Design review: a minibinder for a hemerythrin-like protein

The binder covers a largely helical surface of its target, where a small hydrophobic patch lies between glutamates at one end and glutamines and a tyrosine at the other. The target is a hemerythrin-like domain-containing protein from Alphaproteobacteria, or possibly one domain of it. Every structure and outcome here is a computational prediction, and none comes from an assay.

Target sequence: MSVLDKVIAAVTPPESAEARIKAREEARRTAMSGDWLDQILTHHEQIDAAFDRAEAATDAGERMTALKELGALLTGHSMAEEAVVYPQLSHDHKGPMGMSYQEQQAAKVQVALLEELDPLSQDWVDKLGHLRGAVAHHIYEEEGSRFLKLHEELPPDVQARMTKRYREETKRYGAGLA

Starting binder, 68 residues: SAAEALKAELVARLKDLIARVKEKHGNRYLTPAQAETMIRDLEAAPSLETQRRVFGYLERRNRFYLNQ

Backbone model:
Amino acid sequence: MSVLDKVIAAVTPPESAEARIKAREEARRTAMSGDWLDQILTHHEQIDAAFDRAEAATDAGERMTALKELGALLTGHSMAEEAVVYPQLSHDHKGPMGMSYQEQQAAKVQVALLEELDPLSQDWVDKLGHLRGAVAHHIYEEEGSRFLKLHEELPPDVQARMTKRYREETKRYGAGLA
Amino acid sequence: SAAEALKAELVARLKDLIARVKEKHGNRYLTPAQAETMIRDLEAAPSLETQRRVFGYLERRNRFYLNQ
């Protein structure tokens, strides 16, 4: 029985890290300063930085502090996206949008379970890595496809309302989001 | 123990919700593999508090699917 069998839930993104970088760059070129997409990209960068801090931390206290920060960012960010952006992506919620909601719920569950693990264990390190892979892929789908297309297609007045509403929702959660 | 009793109750309730989603929508929103993962994740929660948190997330998502 290999160690690999015990990590069967591992998520390896099909895209390259270079592809994720290019998707982010294209999304940044598309976003207008301060609009809903620009705000989302800032939050994605904060989530990336929170993962970096969690992975760089080596003592238990720092790991748990970084994990709590990451959990707060993921929760606040996902709730704002689900309230403001996701309704624009699907009219009947029967297709790929079910997958987007599932991915966000799964990330929150994994954070809760990760908080129960010994922060100095290999299991903690492995689960954090799997969580990061899943979140990175989800963000890539948003930045390189779903949100980019939405920004190109939606009328300016709809986008202005989304921008205001996204800002309001992120203030409601207060978890370091601008 | 109280934690084992609560987990068993919450797992049973989660399985019921999953079955209702499958009856209404088939695999459109939740595949068998995803459903197995939800159950496994809930079973992995060791404390009463974490069991309630994890179940809360899973329940809310399945009820959202039922409303579609």
């Amino acid at each position: 029985m290999s160690v690999l069998d015990k990590v069967i839930a591992a998520v390896t993104p099909p895209e390259s890290a270079e592809a994720r970088i290019k998707a982010r760059e294209e999304a940044r070129r598309t976003a207008m300063s301060g609009d809903w997409l620009d705000q989302i990209l800032t939050h994605h960068e904060q989530i990336d930085a929170a993962f970096d801090r969690a992975e760089a931390a080596t003592d238990a206290g720092e790991r748990m502090t970084a994990l709590k920060e990451l959990g707060a960012l993921l929760t606040g960010h996902s709730m704002a996206e689900e309230a403001v952006v996701y309704p624009q992506l699907s009219h009947d919620h029967k297709g790929p949008m079910g997958m987007s909601y599932q991915e966000q719920q799964a990330a929150k569950v994994q954070v809760a379970l990760l908080e129960e693990l010994d922060p100095l264990s290999q299991d903690w390190v492995d689960k954090l890595g799997h969580l990061r892979g899943a979140v990175a892929h989800h963000i890539y789908e948003e930045e390189g496809s779903r949100f980019l297309k939405l920004h190109e297609e939606l009328p300016p007045d709809v986008q202005a309302r989304m921008t205001k509403r996204y800002r309001e929702e992120t203030k409601r959660y207060g978890a370091g989001l601008a | 123990s109280a934690a084992e009793a609560l987990k068993a109750e919450l797992v049973a309730r989660l399985k019921d919700l999953i079955a209702r989603v499958k009856e209404k929508h088939g695999n459109r929103y939740l595949t068998p593999a995803q459903a197995e993962t939800m159950i496994r994740d809930l079973e992995a929660a060791p404390s009463l508090e974490t069991q309630r948190r994890v179940f809360g997330y899973l329940e809310r998502r399945n009820r959202f699917y039922l409303n579609q």

The binder meets this surface mainly through helices 2 and 3 and the loop between them. Each mutant is made from the best design so far, called the parent.

The first edit, p.Ala33Glu, replaces a helix 2 alanine that has no lasting contact with the target. The mutant shows essentially unchanged predicted binding, and the parent stays. The glutamate finds no steady partner either, which probably explains why its charge matters little.

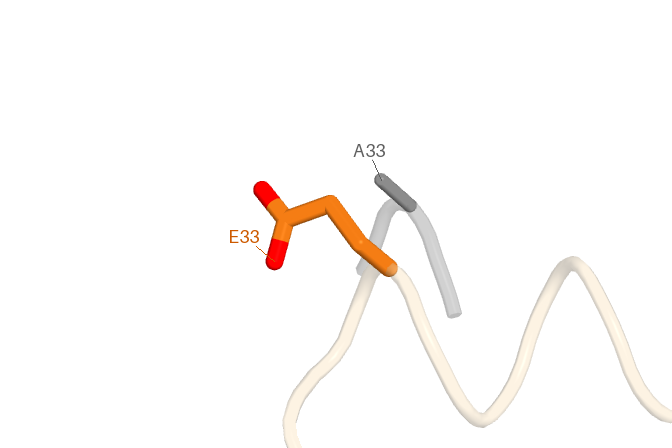
The p.Ala33Glu site, with the old side chain gray and the new one orange; target residues, blue in close-ups, are too distant to appear here. Only one of the repeated predictions is pictured each time, with dashes for its possible hydrogen bonds; the description keeps to bonds found in a majority of the models.

In helix 3, p.Leu58Tyr replaces a leucine that rests against target Gln105. With this edit, the binder is predicted to bind far less readily, and the leucine is kept. The mutant has no reliable placement on the target, perhaps because a bulky, rigid ring does not fit the leucine's space.

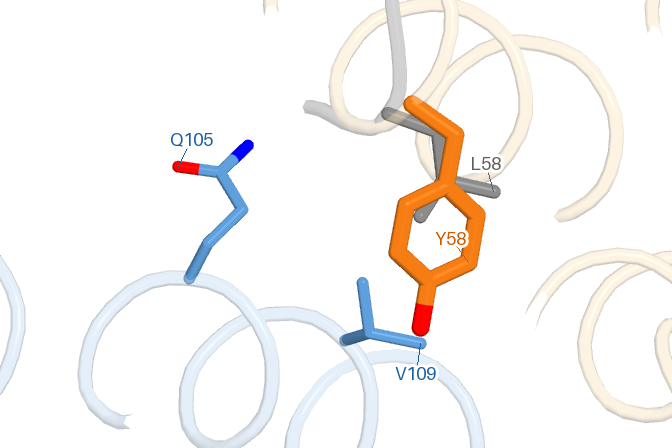
The p.Leu58Tyr edit beside target Gln105 and Val109.

The edit p.Tyr29Phe removes the hydroxyl from a loop tyrosine lying against target His93. In summary, predicted binding moves neither up nor down, and the parent stands. The phenylalanine only grazes target Gly98, suggesting that the original contact contributes little.

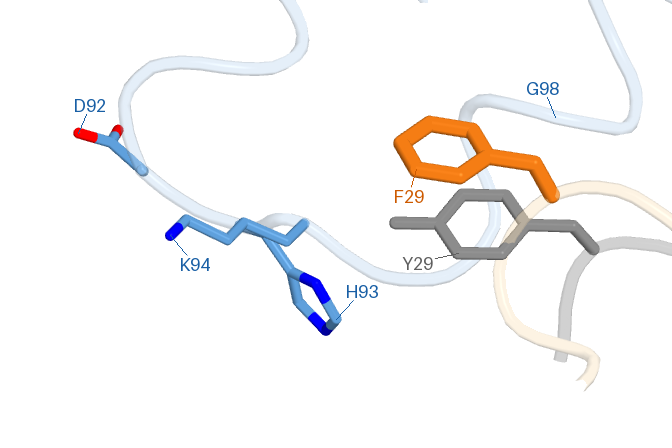
The p.Tyr29Phe edit with target Asp92, His93, Lys94 and Gly98.

Between helices 2 and 3, p.Ala45Trp enlarges a loop residue that just reaches target Leu113. As long as this edit is included, the binder is expected to fall far short of the parent, so it is dropped. No convincing bound arrangement emerges. The large indole may crowd the interface or distort the loop.

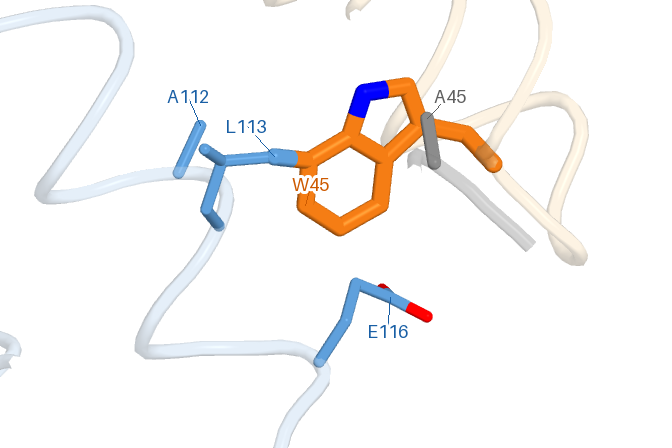
The p.Ala45Trp edit near target Ala112, Leu113 and Glu116.

Late in helix 3, p.Phe64Leu replaces a ring that leans on target Tyr101. Put simply, the modelled binder sticks far less tightly, and the phenylalanine stays. The mutant's position on the target is uncertain. Leucine is still hydrophobic, so the broad, flat shape of the ring is probably what counts.

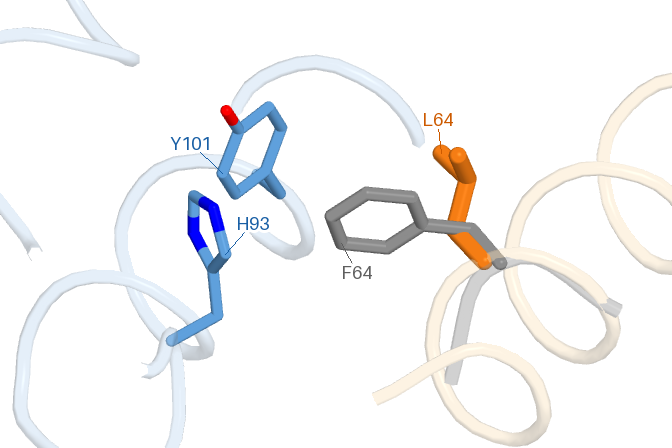
The p.Phe64Leu mutant laid onto the parent's pose, with target His93 and Tyr101.

With p.Leu58Phe, the helix 3 leucine against target Gln105 becomes a phenylalanine. This mutant shows greatly reduced predicted binding and is set aside. It cannot be placed with confidence either. Since both aromatic residues fare badly, ring size or shape is a likelier cause than tyrosine's hydroxyl.

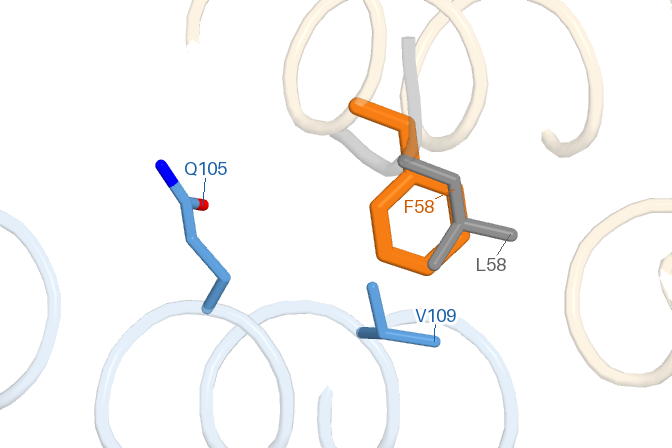
The p.Leu58Phe edit beside target Gln105 and Val109.

In helix 2, p.Asp41Leu replaces an aspartate that sits against target Val109 and Leu113 and hydrogen-bonds to target Gln110. The binder is now predicted to bind far less readily, and the aspartate is retained. No dependable complex is modelled. Leucine might seem suited to those hydrophobic neighbours, but it cannot make the hydrogen bond, which may help position the helix.

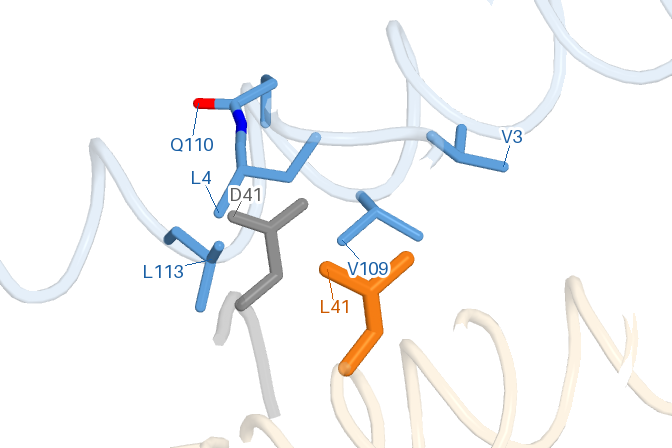
The p.Asp41Leu edit among target Val3, Leu4, Val109, Gln110 and Leu113.

The edit p.Pro46Lys changes a loop proline that rests on target Glu116. The direction of predicted binding is sharply upward, and this mutant becomes the parent. Lys46 still lies against Glu116 and now hydrogen-bonds to it through its own backbone, as does binder Ser47. The binder shifts, bringing its Gln34 into a hydrogen bond with target Asp5 and its Thr50 against target Ala112. Binder Arg61 loses its salt bridge to target Glu82 and its contact with target Tyr101. Proline has no backbone NH, so supplying one beside a carboxylate plausibly helps, as may the positive charge.

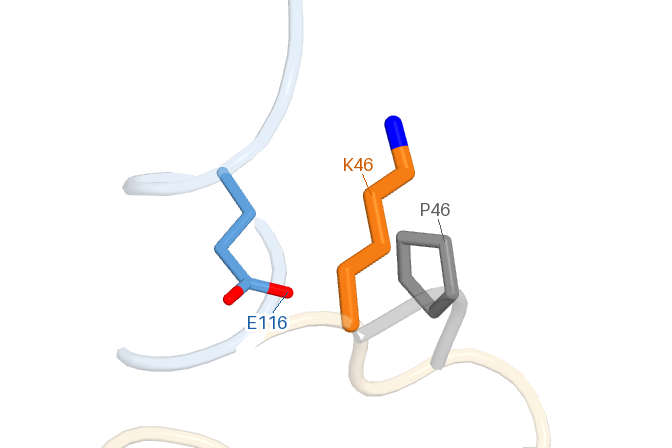
The p.Pro46Lys edit beside target Glu116.

In the loop before helix 2, p.Arg28His replaces an arginine touching target His93. With this edit included, the binder is expected to track the parent closely, and the arginine stays. The histidine makes no lasting target contact, and binder Arg60 loses a hydrogen bond to target Tyr101. Neither interaction appears essential.

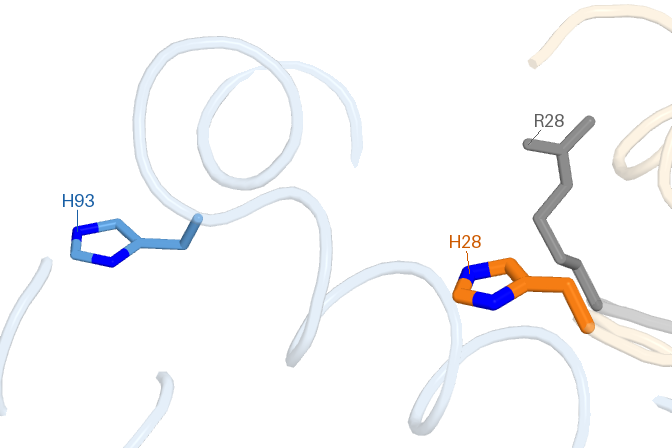
The p.Arg28His edit near target His93.

At the end of helix 2, p.Ala44Glu replaces an alanine that brushes target Leu113 and Glu116. Put simply, the modelled binder sticks much as before, and the parent is unchanged. The glutamate skims those residues and target Lys127, while hydrogen bonds from binder Gln34 to target Asp5 and binder Arg60 to target Tyr101 disappear. The position seems too peripheral to matter much.

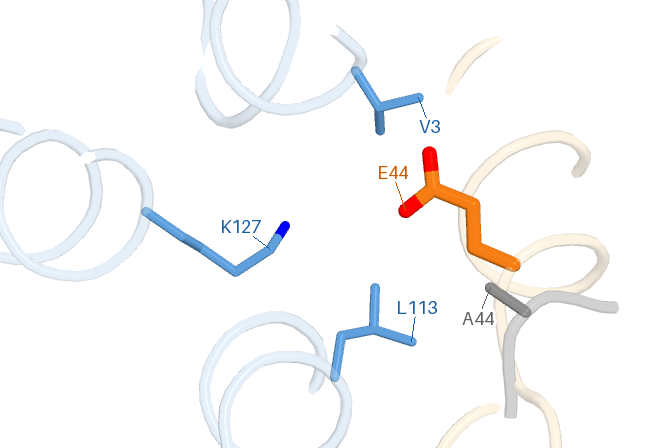
The p.Ala44Glu edit with target Val3, Leu113 and Lys127.

The edit p.Lys46Phe replaces the loop lysine that lies against target Glu116 and bonds to it through the binder backbone. The mutant shows reduced predicted binding, so lysine remains. Phenylalanine keeps the backbone bond but loses the packing. The binder shifts, its Gln34 releasing target Asp5 and its Arg60 losing a salt bridge to target Glu82 and a hydrogen bond to target Tyr101. Beyond the backbone NH, a flexible, positive side chain apparently suits this acidic spot.

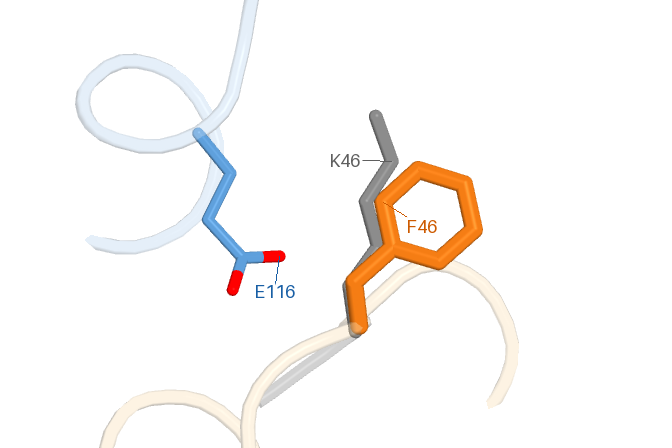
The p.Lys46Phe edit beside target Glu116.

In helix 3, p.Val54Gln replaces a valine nestled against target Val109 and Leu113. So edited, the binder is predicted to bind far less readily, and the valine is kept. The mutant has no well-defined binding position. A longer, polar side chain is probably costly to bury against this hydrophobic patch.

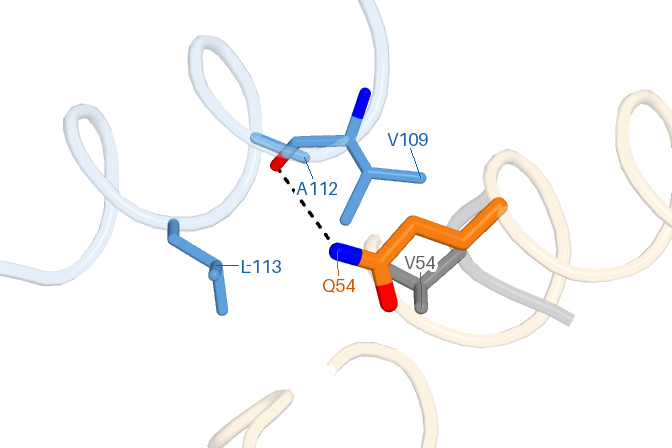
The p.Val54Gln edit with target Val109, Ala112 and Leu113.

Further along helix 3, p.Arg61Val replaces an arginine lying against target Gln102 and Gln105. In summary, predicted binding moves upward, and this mutant becomes the parent. Valine touches both glutamines, while binder Tyr65 settles against target Gly98 and hydrogen-bonds to its backbone. Binder Arg60 gives up its salt bridge to target Glu82 and its hydrogen bond to target Tyr101. The compact side chain may let the end of the helix seat more closely.

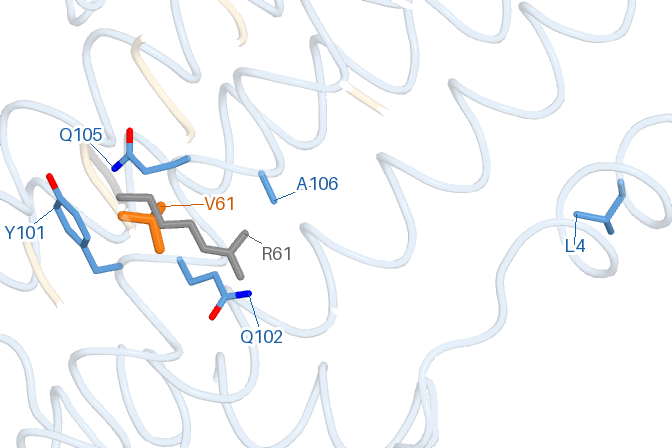
The p.Arg61Val edit among target Leu4, Tyr101, Gln102, Gln105 and Ala106.

The edit p.Ala44Ile changes the helix 2 alanine in glancing contact with target Leu113 and Glu116. While it carries this edit, the binder is expected to stay level with the parent, and the alanine remains. Isoleucine does pack against Leu113, but extra contact at this apparent edge of the interface seems to add little.

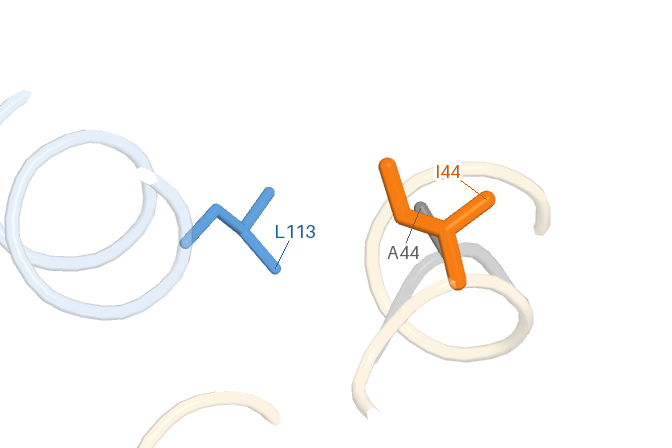
The p.Ala44Ile edit beside target Leu113.

Also in helix 2, p.Gln34Asn shortens a glutamine that now only grazes target Gln102. Put simply, the computed binder holds on about as before, and the edit is not carried forward. Asparagine makes the same faint contact, so neither amide is likely to contribute much.

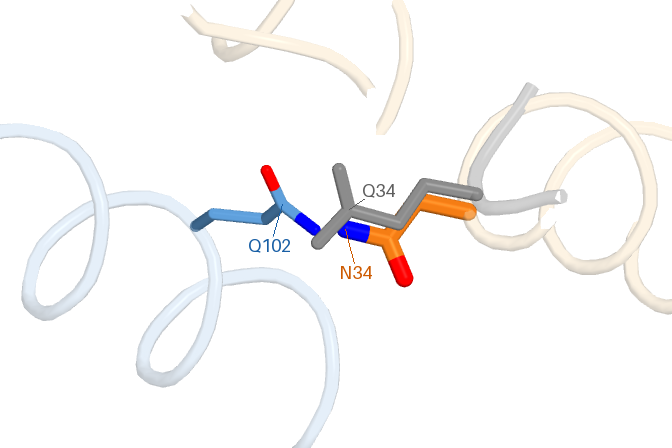
The p.Gln34Asn edit near target Gln102.

With p.Lys46Arg, arginine replaces the loop lysine that touches and hydrogen-bonds to target Glu116. The mutant shows about the same predicted binding, and lysine stays. Arginine preserves both interactions and adds a hydrogen bond to the backbone of Glu116, without evident benefit. The two long, positive residues seem interchangeable here.

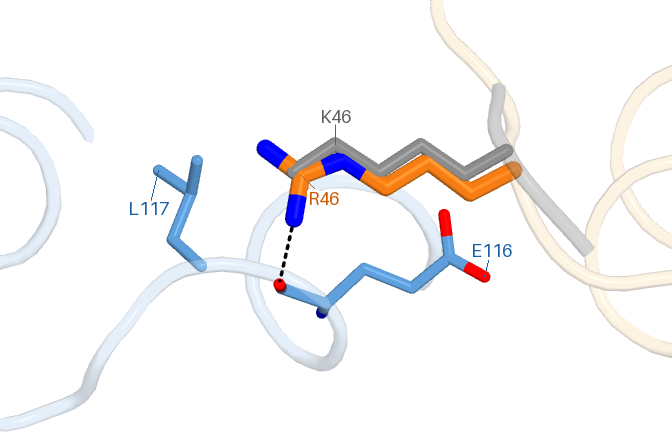
The p.Lys46Arg edit with target Glu116 and Leu117.

The best design overall is p.Pro46Lys/p.Arg61Val. It is predicted to bind far better than the starting binder, and its interface is modelled with confidence.

Final binder: SAAEALKAELVARLKDLIARVKEKHGNRYLTPAQAETMIRDLEAAKSLETQRRVFGYLERVNRFYLNQ

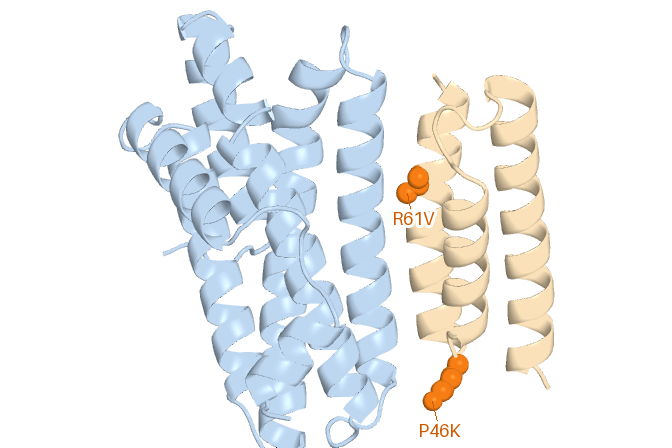
The whole final complex, with the target pale blue, the binder pale orange and the side chains changed by p.Pro46Lys/p.Arg61Val as orange spheres.

Against this target, the predictions favor aliphatic side chains on the hydrophobic patch: binder Val54 on target Val109 and Leu113, and binder Leu58 on Val109. They also favor binder Asp41, hydrogen-bonded to target Gln110, and the aromatic ring of binder Phe64 against target Met97, Gly98 and Tyr101. At binder position 46, lysine or arginine offers target Glu116 both a backbone NH and a nearby positive charge. At position 61, compact valine is preferred to arginine. Binder Ser47, Thr50, Arg53, Tyr57 and Tyr65 add further modelled contacts, though no mutant tests them.

The substitutions tried at binder positions 28, 29, 33, 34 and 44 make little computed difference. The predictions argue against proline or phenylalanine at binder position 46, tryptophan at 45, glutamine at 54, an aromatic ring at 58, and leucine at either 41 or 64.